The binder covers a surface of its target, an 8-oxo-dGTP diphosphatase from Legionellaceae, where several β-strands lie beside a helix near the end of the chain. The patch mixes hydrophobic and aromatic side chains with polar and acidic ones. Structures and outcomes alike are computed, so every statement about binding is a prediction drawn from a modelled interface, not a measurement.

Target sequence: MKVAIAVIYNSEQQILITKRAAHIPHGGFWEFPGGKLESHETPEAALLREIKEEVGLDVIQYDFLSQIDEPREKDTLSLFVFLIHQFHGEAKRLESQADLMWVKPHELRQFQFPATNQSILTWIDEHFSSKIDNRAC

Starting design, a 65-residue minibinder: SEDEEVRAKLRELAALLRQPDLPVDEKFRILFRYERELKAMPGFTPEHQRIYLRIFRSFLRRQAQ

Predicted complex (target, then binder):
Amino acid sequence: MKVAIAVIYNSEQQILITKRAAHIPHGGFWEFPGGKLESHETPEAALLREIKEEVGLDVIQYDFLSQIDEPREKDTLSLFVFLIHQFHGEAKRLESQADLMWVKPHELRQFQFPATNQSILTWIDEHFSSKIDNRAC
Amino acid sequence: SEDEEVRAKLRELAALLRQPDLPVDEKFRILFRYERELKAMPGFTPEHQRIYLRIFRSFLRRQAQ
């Protein structure tokens, strides 16, 4: 299965996350906007479509970050992760999201995410967190 | 030496990010391309990765101003 995932980064240095509806599987978990690729769809096309459908943003600029392959019982889950740093519109809950928040990178660890997103959280922490431990130097 | 070659590439990156005529989206592309190239160089170390990340974060701070 192939999924496009968006790390959406705004001018206030916040990242967009959405909360799954309570009544569905893994309800109450937070996630990054995105979704499954359709047949013959490129990861880029899926990215743009899913962001527009789910949160109503028009993507202007994006960069591919990485592909993360997670082996599963019957298949491999492939995550195509993109950074989005220029877009038009205001983020909205256009599907059944329970919540939507803009969050500073170093505060993301306060939210519960699926295990498949842990590599993405590590990457964000390494690249965007301004949390430098004063005793680490 | 291998360390000097990596540090030279890090200095090239920092200089490119200071160019006022490069658009922000081009600077992001350069940052991600350089990270991949640096990690592929012989002699790349965790200390070099820390230097790269300082350059990246400094760039982000300048964009916020």

At the outset, the binder's second helix lays Asp25, Phe28, Arg29 and Phe32 against the strands, around target Gln61, Asp63, Leu65, Leu83 and His85, while its Glu35 reaches target His127. The third helix brings Leu53, Phe56, Arg57 and Leu60 to target residues 126 to 128, and also meets target Tyr9 and Gln13. Each variant is made from, and compared with, the best design so far. All replacements are in the binder.

## Variant F32K/L60S

With F32K/L60S, predicted binding is much weaker. Binder Phe32 had packed on target Asp63, Leu65, Leu83 and Trp123, and Leu60 on target Tyr9 and Phe128. The variant has no reliable docked position. A charge among largely hydrophobic neighbours could be costly, as could the small serine, but the pair does not separate these effects.

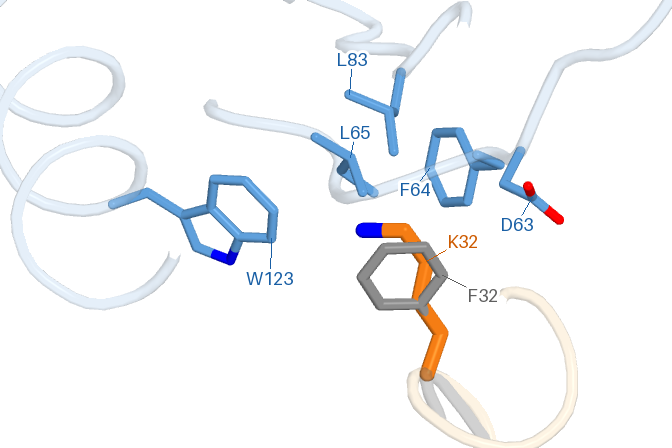
F32K is laid onto the earlier design's pose, with the old side chain gray, the new one orange, and target Asp63, Leu65, Leu83 and Trp123 blue. These views use one predicted model apiece and draw its polar contacts as dashes; the text follows the consensus of the predictions, so the two can differ.

## Variant L53E/R57M

L53E/R57M is predicted to bind far worse, and its placement becomes uncertain. In the third helix, Leu53 had rested on target Glu126 and His127, while Arg57 hydrogen-bonded to the Glu126 backbone. Glutamate would bring a like charge near Glu126, and methionine cannot donate that bond. Either may contribute.

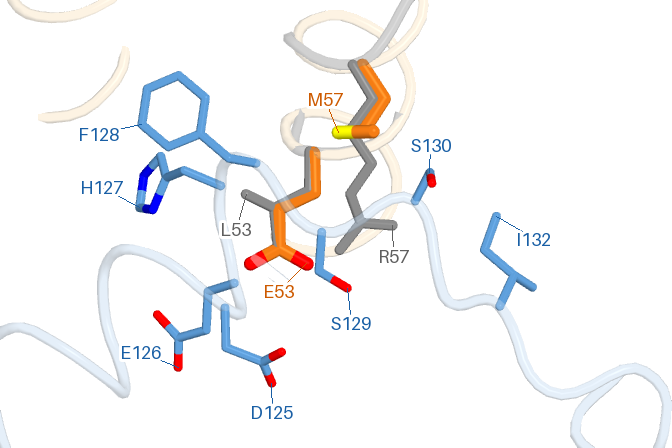
L53E/R57M is overlaid on the earlier pose, near target Glu126, His127 and Phe128.

## Variant Q49R

Q49R leaves computed binding essentially unchanged. Gln49, in the third helix, had no lasting contact, whereas arginine forms a salt bridge with target Glu126. Elsewhere, binder Ala64 stops packing on target Gln13. An exposed salt bridge may gain little over the same charges in water, and the starting design is retained.

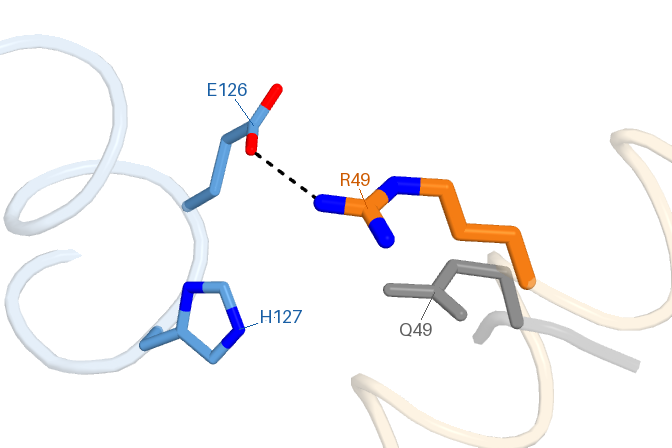
Q49R is shown with target Glu126 and His127.

## Variant R50A/L53N

Computed binding goes down sharply with R50A/L53N, and no dependable pose remains. Binder Arg50 had no consistent contact, so suspicion falls on the loss of Leu53 from target Glu126 and His127. Both polar replacements at 53 accompany large losses, suggesting a need for hydrophobic packing, although neither is tested alone.

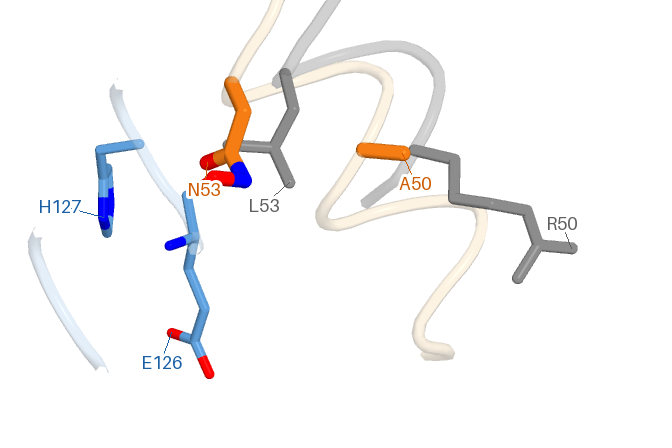
R50A/L53N is shown beside target Glu126 and His127.

## Variant D25E/F28G

For D25E/F28G, predicted binding is weaker. In the second helix, Asp25 had lain against target Gln61, and Phe28 against Leu83 and His85. The model now cannot place the binder with confidence. Glycine removes the ring and tends to destabilize helices, making it the likelier cause, though the longer acid may contribute.

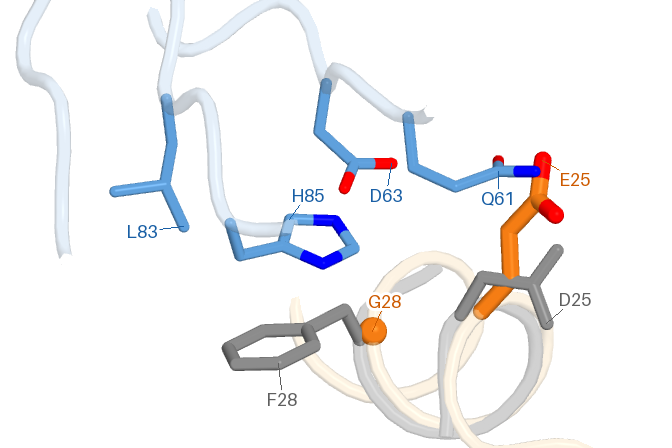
D25E/F28G is superimposed on the earlier pose, with target Gln61, Asp63, Leu83 and His85.

## Variant A14R/V24E

A14R/V24E is predicted to bind better and becomes the best design so far. Neither position 14, in the first helix, nor position 24, in the second, touches the target steadily before or after, so contacts do not explain the gain. Both replacements are carried forward.

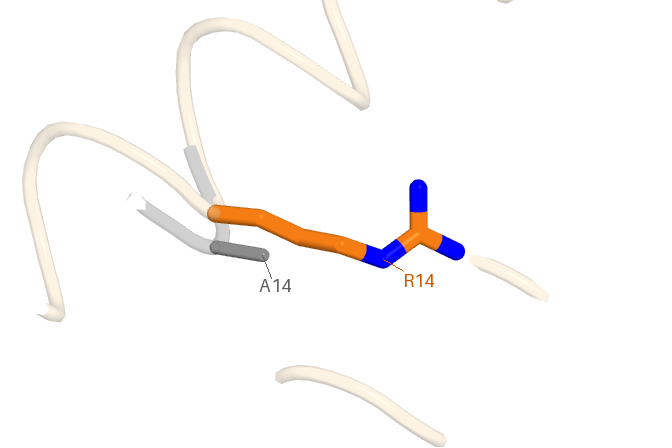
A14R is shown with no target residue close enough to be drawn.

## Variant F28M/R57K

F28M/R57K makes predicted binding much weaker and leaves the docking unresolved. Methionine keeps the hydrophobicity of binder Phe28 but lacks the flat ring that met target Leu83 and His85. Lysine keeps the charge of Arg57 but may not reproduce its bond to the target's Glu126 backbone. Shape seems to matter at one or both positions.

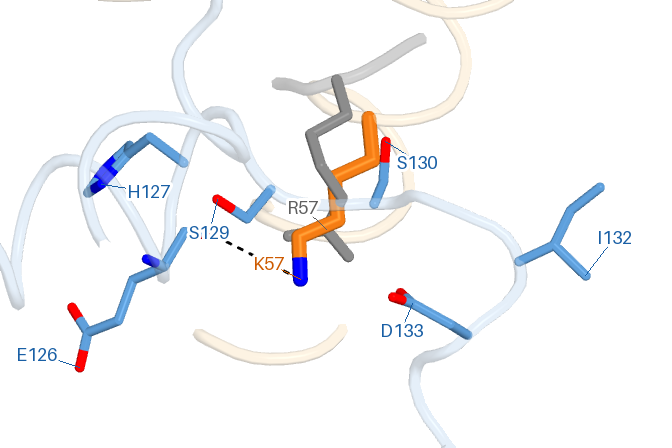
R57K is shown near target Glu126, His127, Ser129 and Ser130.

## Variant R61Y

With R61Y, computed binding goes down. Binder Arg61, late in the third helix, had no regular partner, and tyrosine only grazes target Gln13, Phe128 and Ser129. Meanwhile, binder Leu60 loses its backbone hydrogen bond to Gln13. The ring may disturb its neighbour while gaining too little packing to compensate.

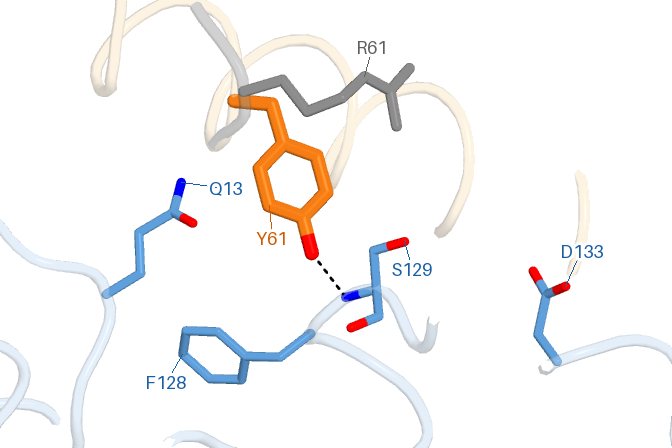
R61Y is shown with target Gln13, Phe128 and Ser129.

## Variant R29Q/A64N

R29Q/A64N is predicted to bind worse. In the best design so far, binder Arg29 hydrogen-bonds to target Gln61 and forms a salt bridge with Asp63; glutamine merely brushes both. Asn64 packs on target Gln13 more fully than alanine did, but asparagine is a poorer helix former. The loss cannot be assigned to either replacement.

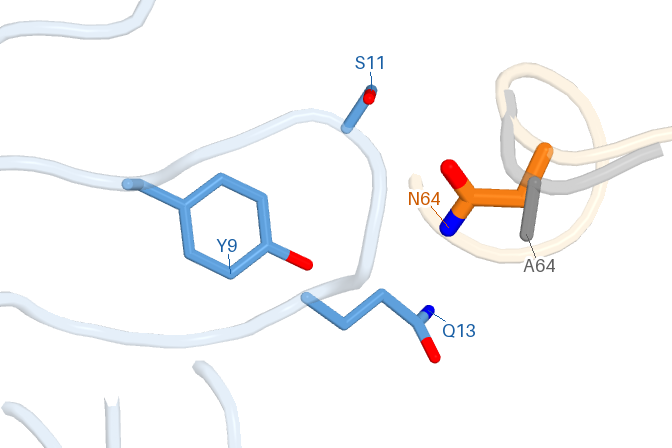
A64N is shown beside target Tyr9, Ser11 and Gln13.

## Variant E35D/R57W

Predicted binding is far weaker with E35D/R57W, which finds no convincing pose. Binder Glu35 had packed against and hydrogen-bonded to target His127, and Arg57 had bonded to the Glu126 backbone. Aspartate may fall short of the histidine, while a rigid tryptophan is an unlikely substitute for arginine's flexible reach.

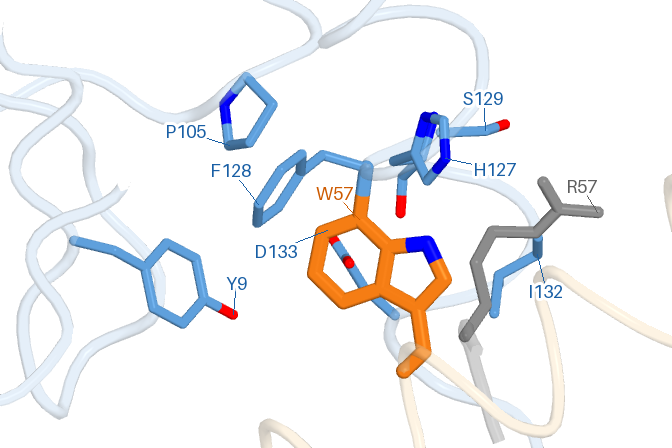
R57W is shown among target Tyr9, His127, Phe128 and Ser129.

## Variant E35D

E35D alone is also predicted to bind much worse, again without a trustworthy pose. The charge is preserved and the side chain is just one methylene shorter, so the second helix probably needs glutamate's length to reach target His127. This replacement could account for the preceding loss, leaving the effect of R57W unknown.

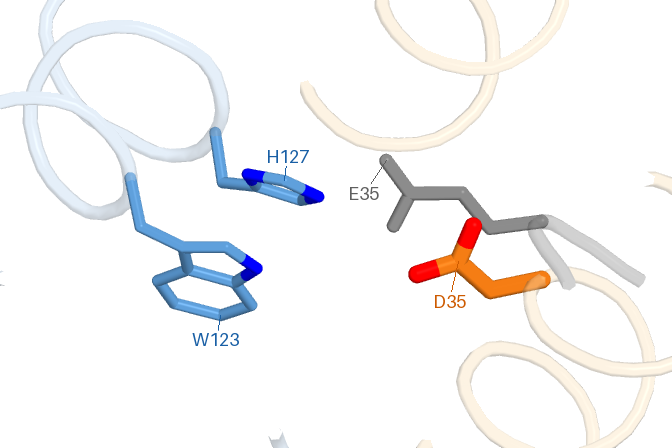
E35D is shown with target Trp123 and His127.

## Variant R29Y

Computed binding holds about level with R29Y, which is not adopted. Tyrosine gives up the bonds from binder Arg29 to target Gln61 and Asp63, keeping only a glancing contact with Asp63. Those bonds therefore appear dispensable, and their removal alone seems insufficient to explain R29Q/A64N.

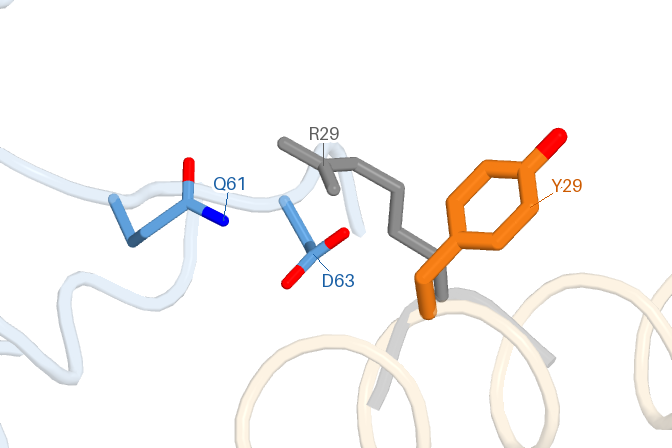
R29Y is shown next to target Gln61 and Asp63.

## Variant Q49R/L60F

Q49R/L60F brings computed binding down. Binder Arg49 again pairs with target Glu126, replacing a faint contact with His127. Phe60 only skims target Tyr9 and Gln13, whereas leucine packed on Tyr9 and Phe128 and made a backbone bond to Gln13. Since Q49R was neutral in the starting design, a poorly fitting ring at 60 is the likelier cause.

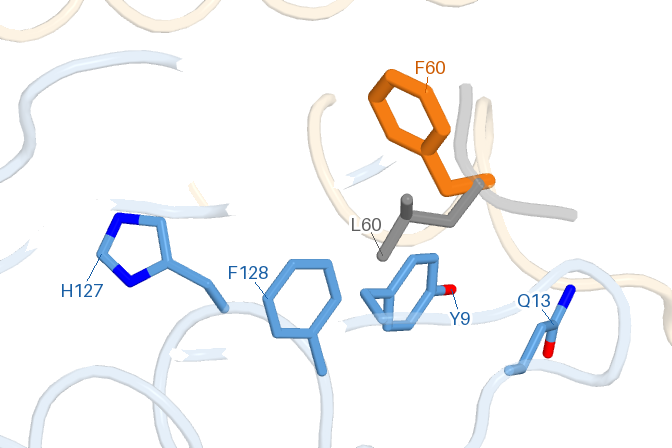
L60F is shown with target Tyr9, Gln13, His127 and Phe128.

## Variant F28Y/R61P

For F28Y/R61P, predicted binding is weaker, and the binder's position is in doubt. Tyrosine adds a hydroxyl to the ring that lay on target Leu83 and His85. Binder Arg61 had no steady contact, but proline there could break the third helix just after Leu60. Either change could be responsible.

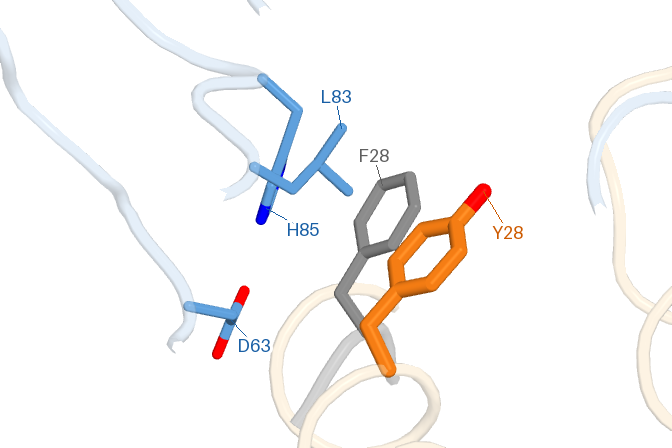
F28Y is shown against target Asp63, Leu83 and His85.

## Variant L60T

L60T is predicted to bind about as well as the best design so far, and is not kept. Threonine makes only light contact with target Tyr9 and Phe128, and the backbone bond to Gln13 disappears. Binder position 60 thus seems to tolerate a smaller side chain better than a larger one. The lost bond also looks like an incomplete explanation for R61Y.

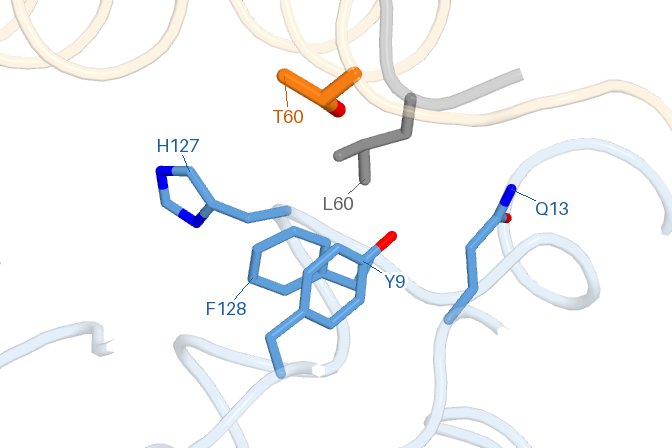
L60T is shown with target Tyr9, Gln13 and Phe128.

## Variant L16R/D25S

Computed binding goes up with L16R/D25S, and both replacements are carried forward. Position 16, in the first helix, has no stable target contact in either form. Binder Asp25 had packed on and hydrogen-bonded to target Gln61, while serine lightly touches Gln61, Asp63 and His85. Removing an acid near Asp63 may help, as may added positive charge against an acidic patch, but neither replacement is isolated.

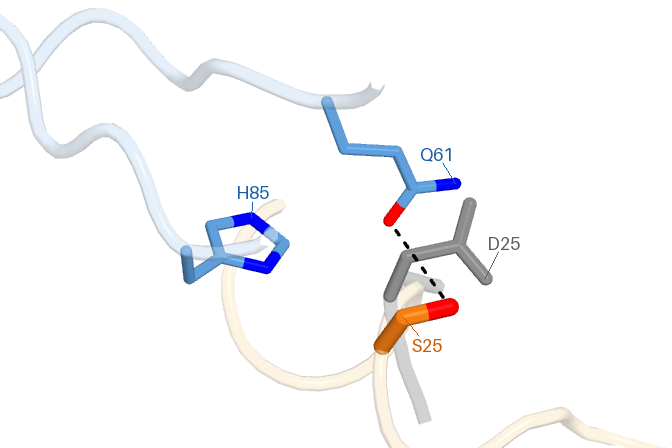
D25S is shown near target Gln61 and His85.

## Variant F32Q

With F32Q, predicted binding is stronger, giving a new best design so far. The ring's packing on target Asp63, Leu65, Leu83 and Trp123 gives way to a hydrogen bond from glutamine to the Leu65 backbone, and the pose shifts. Binder Phe28 leaves target His85 and gains Asp63 and Leu65. Binder Arg36 loses its contacts with target Phe64, and Glu35 comes close to the like charge of target Glu126.

A neutral amide suits exposed strand backbone, and Phe28 appears to take over part of the vacated surface. Losing the ring is therefore probably not, by itself, what harmed F32K/L60S.

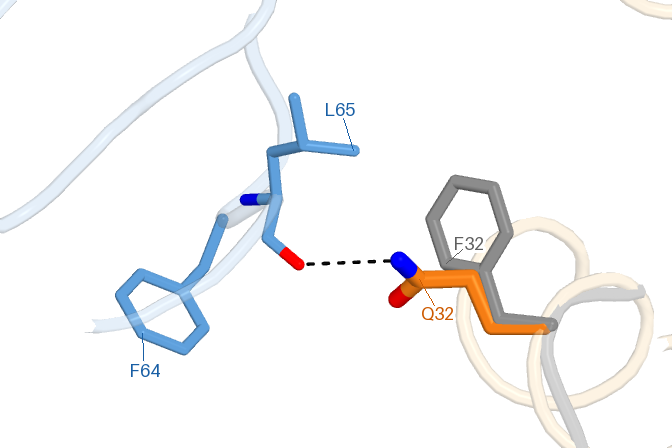
F32Q is shown beside target Phe64 and Leu65, with the old binder laid onto the new pose.

## Variant Q63L

Q63L is predicted to bind far worse. In the shifted pose, binder Gln63, at the end of the third helix, hydrogen-bonds to target Gln61, packs on His85 and bonds through backbone to Gln86. Leucine retains only the packing. Binder Leu60 also loses target Tyr9, and binder Gln65 its backbone bond to Gln86, suggesting that the amide anchors this whole end of the binder.

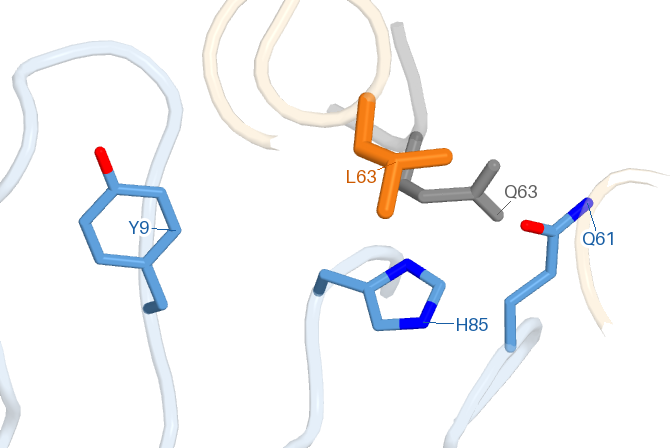
Q63L is shown with target Tyr9, Gln61 and His85.

## What the predictions favor

The best design overall carries A14R/L16R/V24E/D25S/F32Q. It is predicted to bind far better than the starting design, with a confidently modelled interface.

Final design: SEDEEVRAKLRELRARLRQPDLPESEKFRILQRYERELKAMPGFTPEHQRIYLRIFRSFLRRQAQ

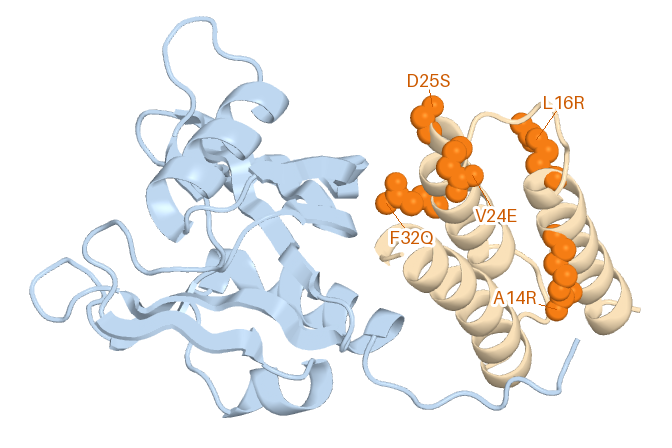
The whole final complex is shown with the target pale blue, the binder pale orange, and side chains that differ from the start as orange spheres.

Along the target's strands, the predictions favor hydrophobic packing beside neutral hydrogen-bonding groups. Binder Phe28 covers target Asp63, Leu65 and Leu83, and Phe59 rests on His85. Glutamine at binder position 32 meets the target's Leu65 backbone, and glutamine at 63 reaches target Gln61; single replacements support both choices.

At the target's helix, they favor a full-length glutamate at binder position 35 for His127. Binder Leu53 and Phe56 pack on that histidine, with Phe56 also on Trp123. Arg57 bonds to the backbone of target Glu126 and His127, while binder Lys39 and Gln49 engage Glu126. Leucine at 60 fits target Tyr9 and Phe128, though threonine was tolerated in the earlier pose. The case for Phe28, Leu53 and Arg57 rests on paired replacements, and Lys39, Phe56 and Phe59 are untested.

The predictions argue against shortening binder Glu35, making position 63 hydrophobic or placing tyrosine at 61, and less certainly against a polar residue at 53 or a bulky ring at 60. Salt bridges at 29 and 49 offer no evident advantage. At this surface, a side chain's reach and fit appear to count for more than charge pairing alone.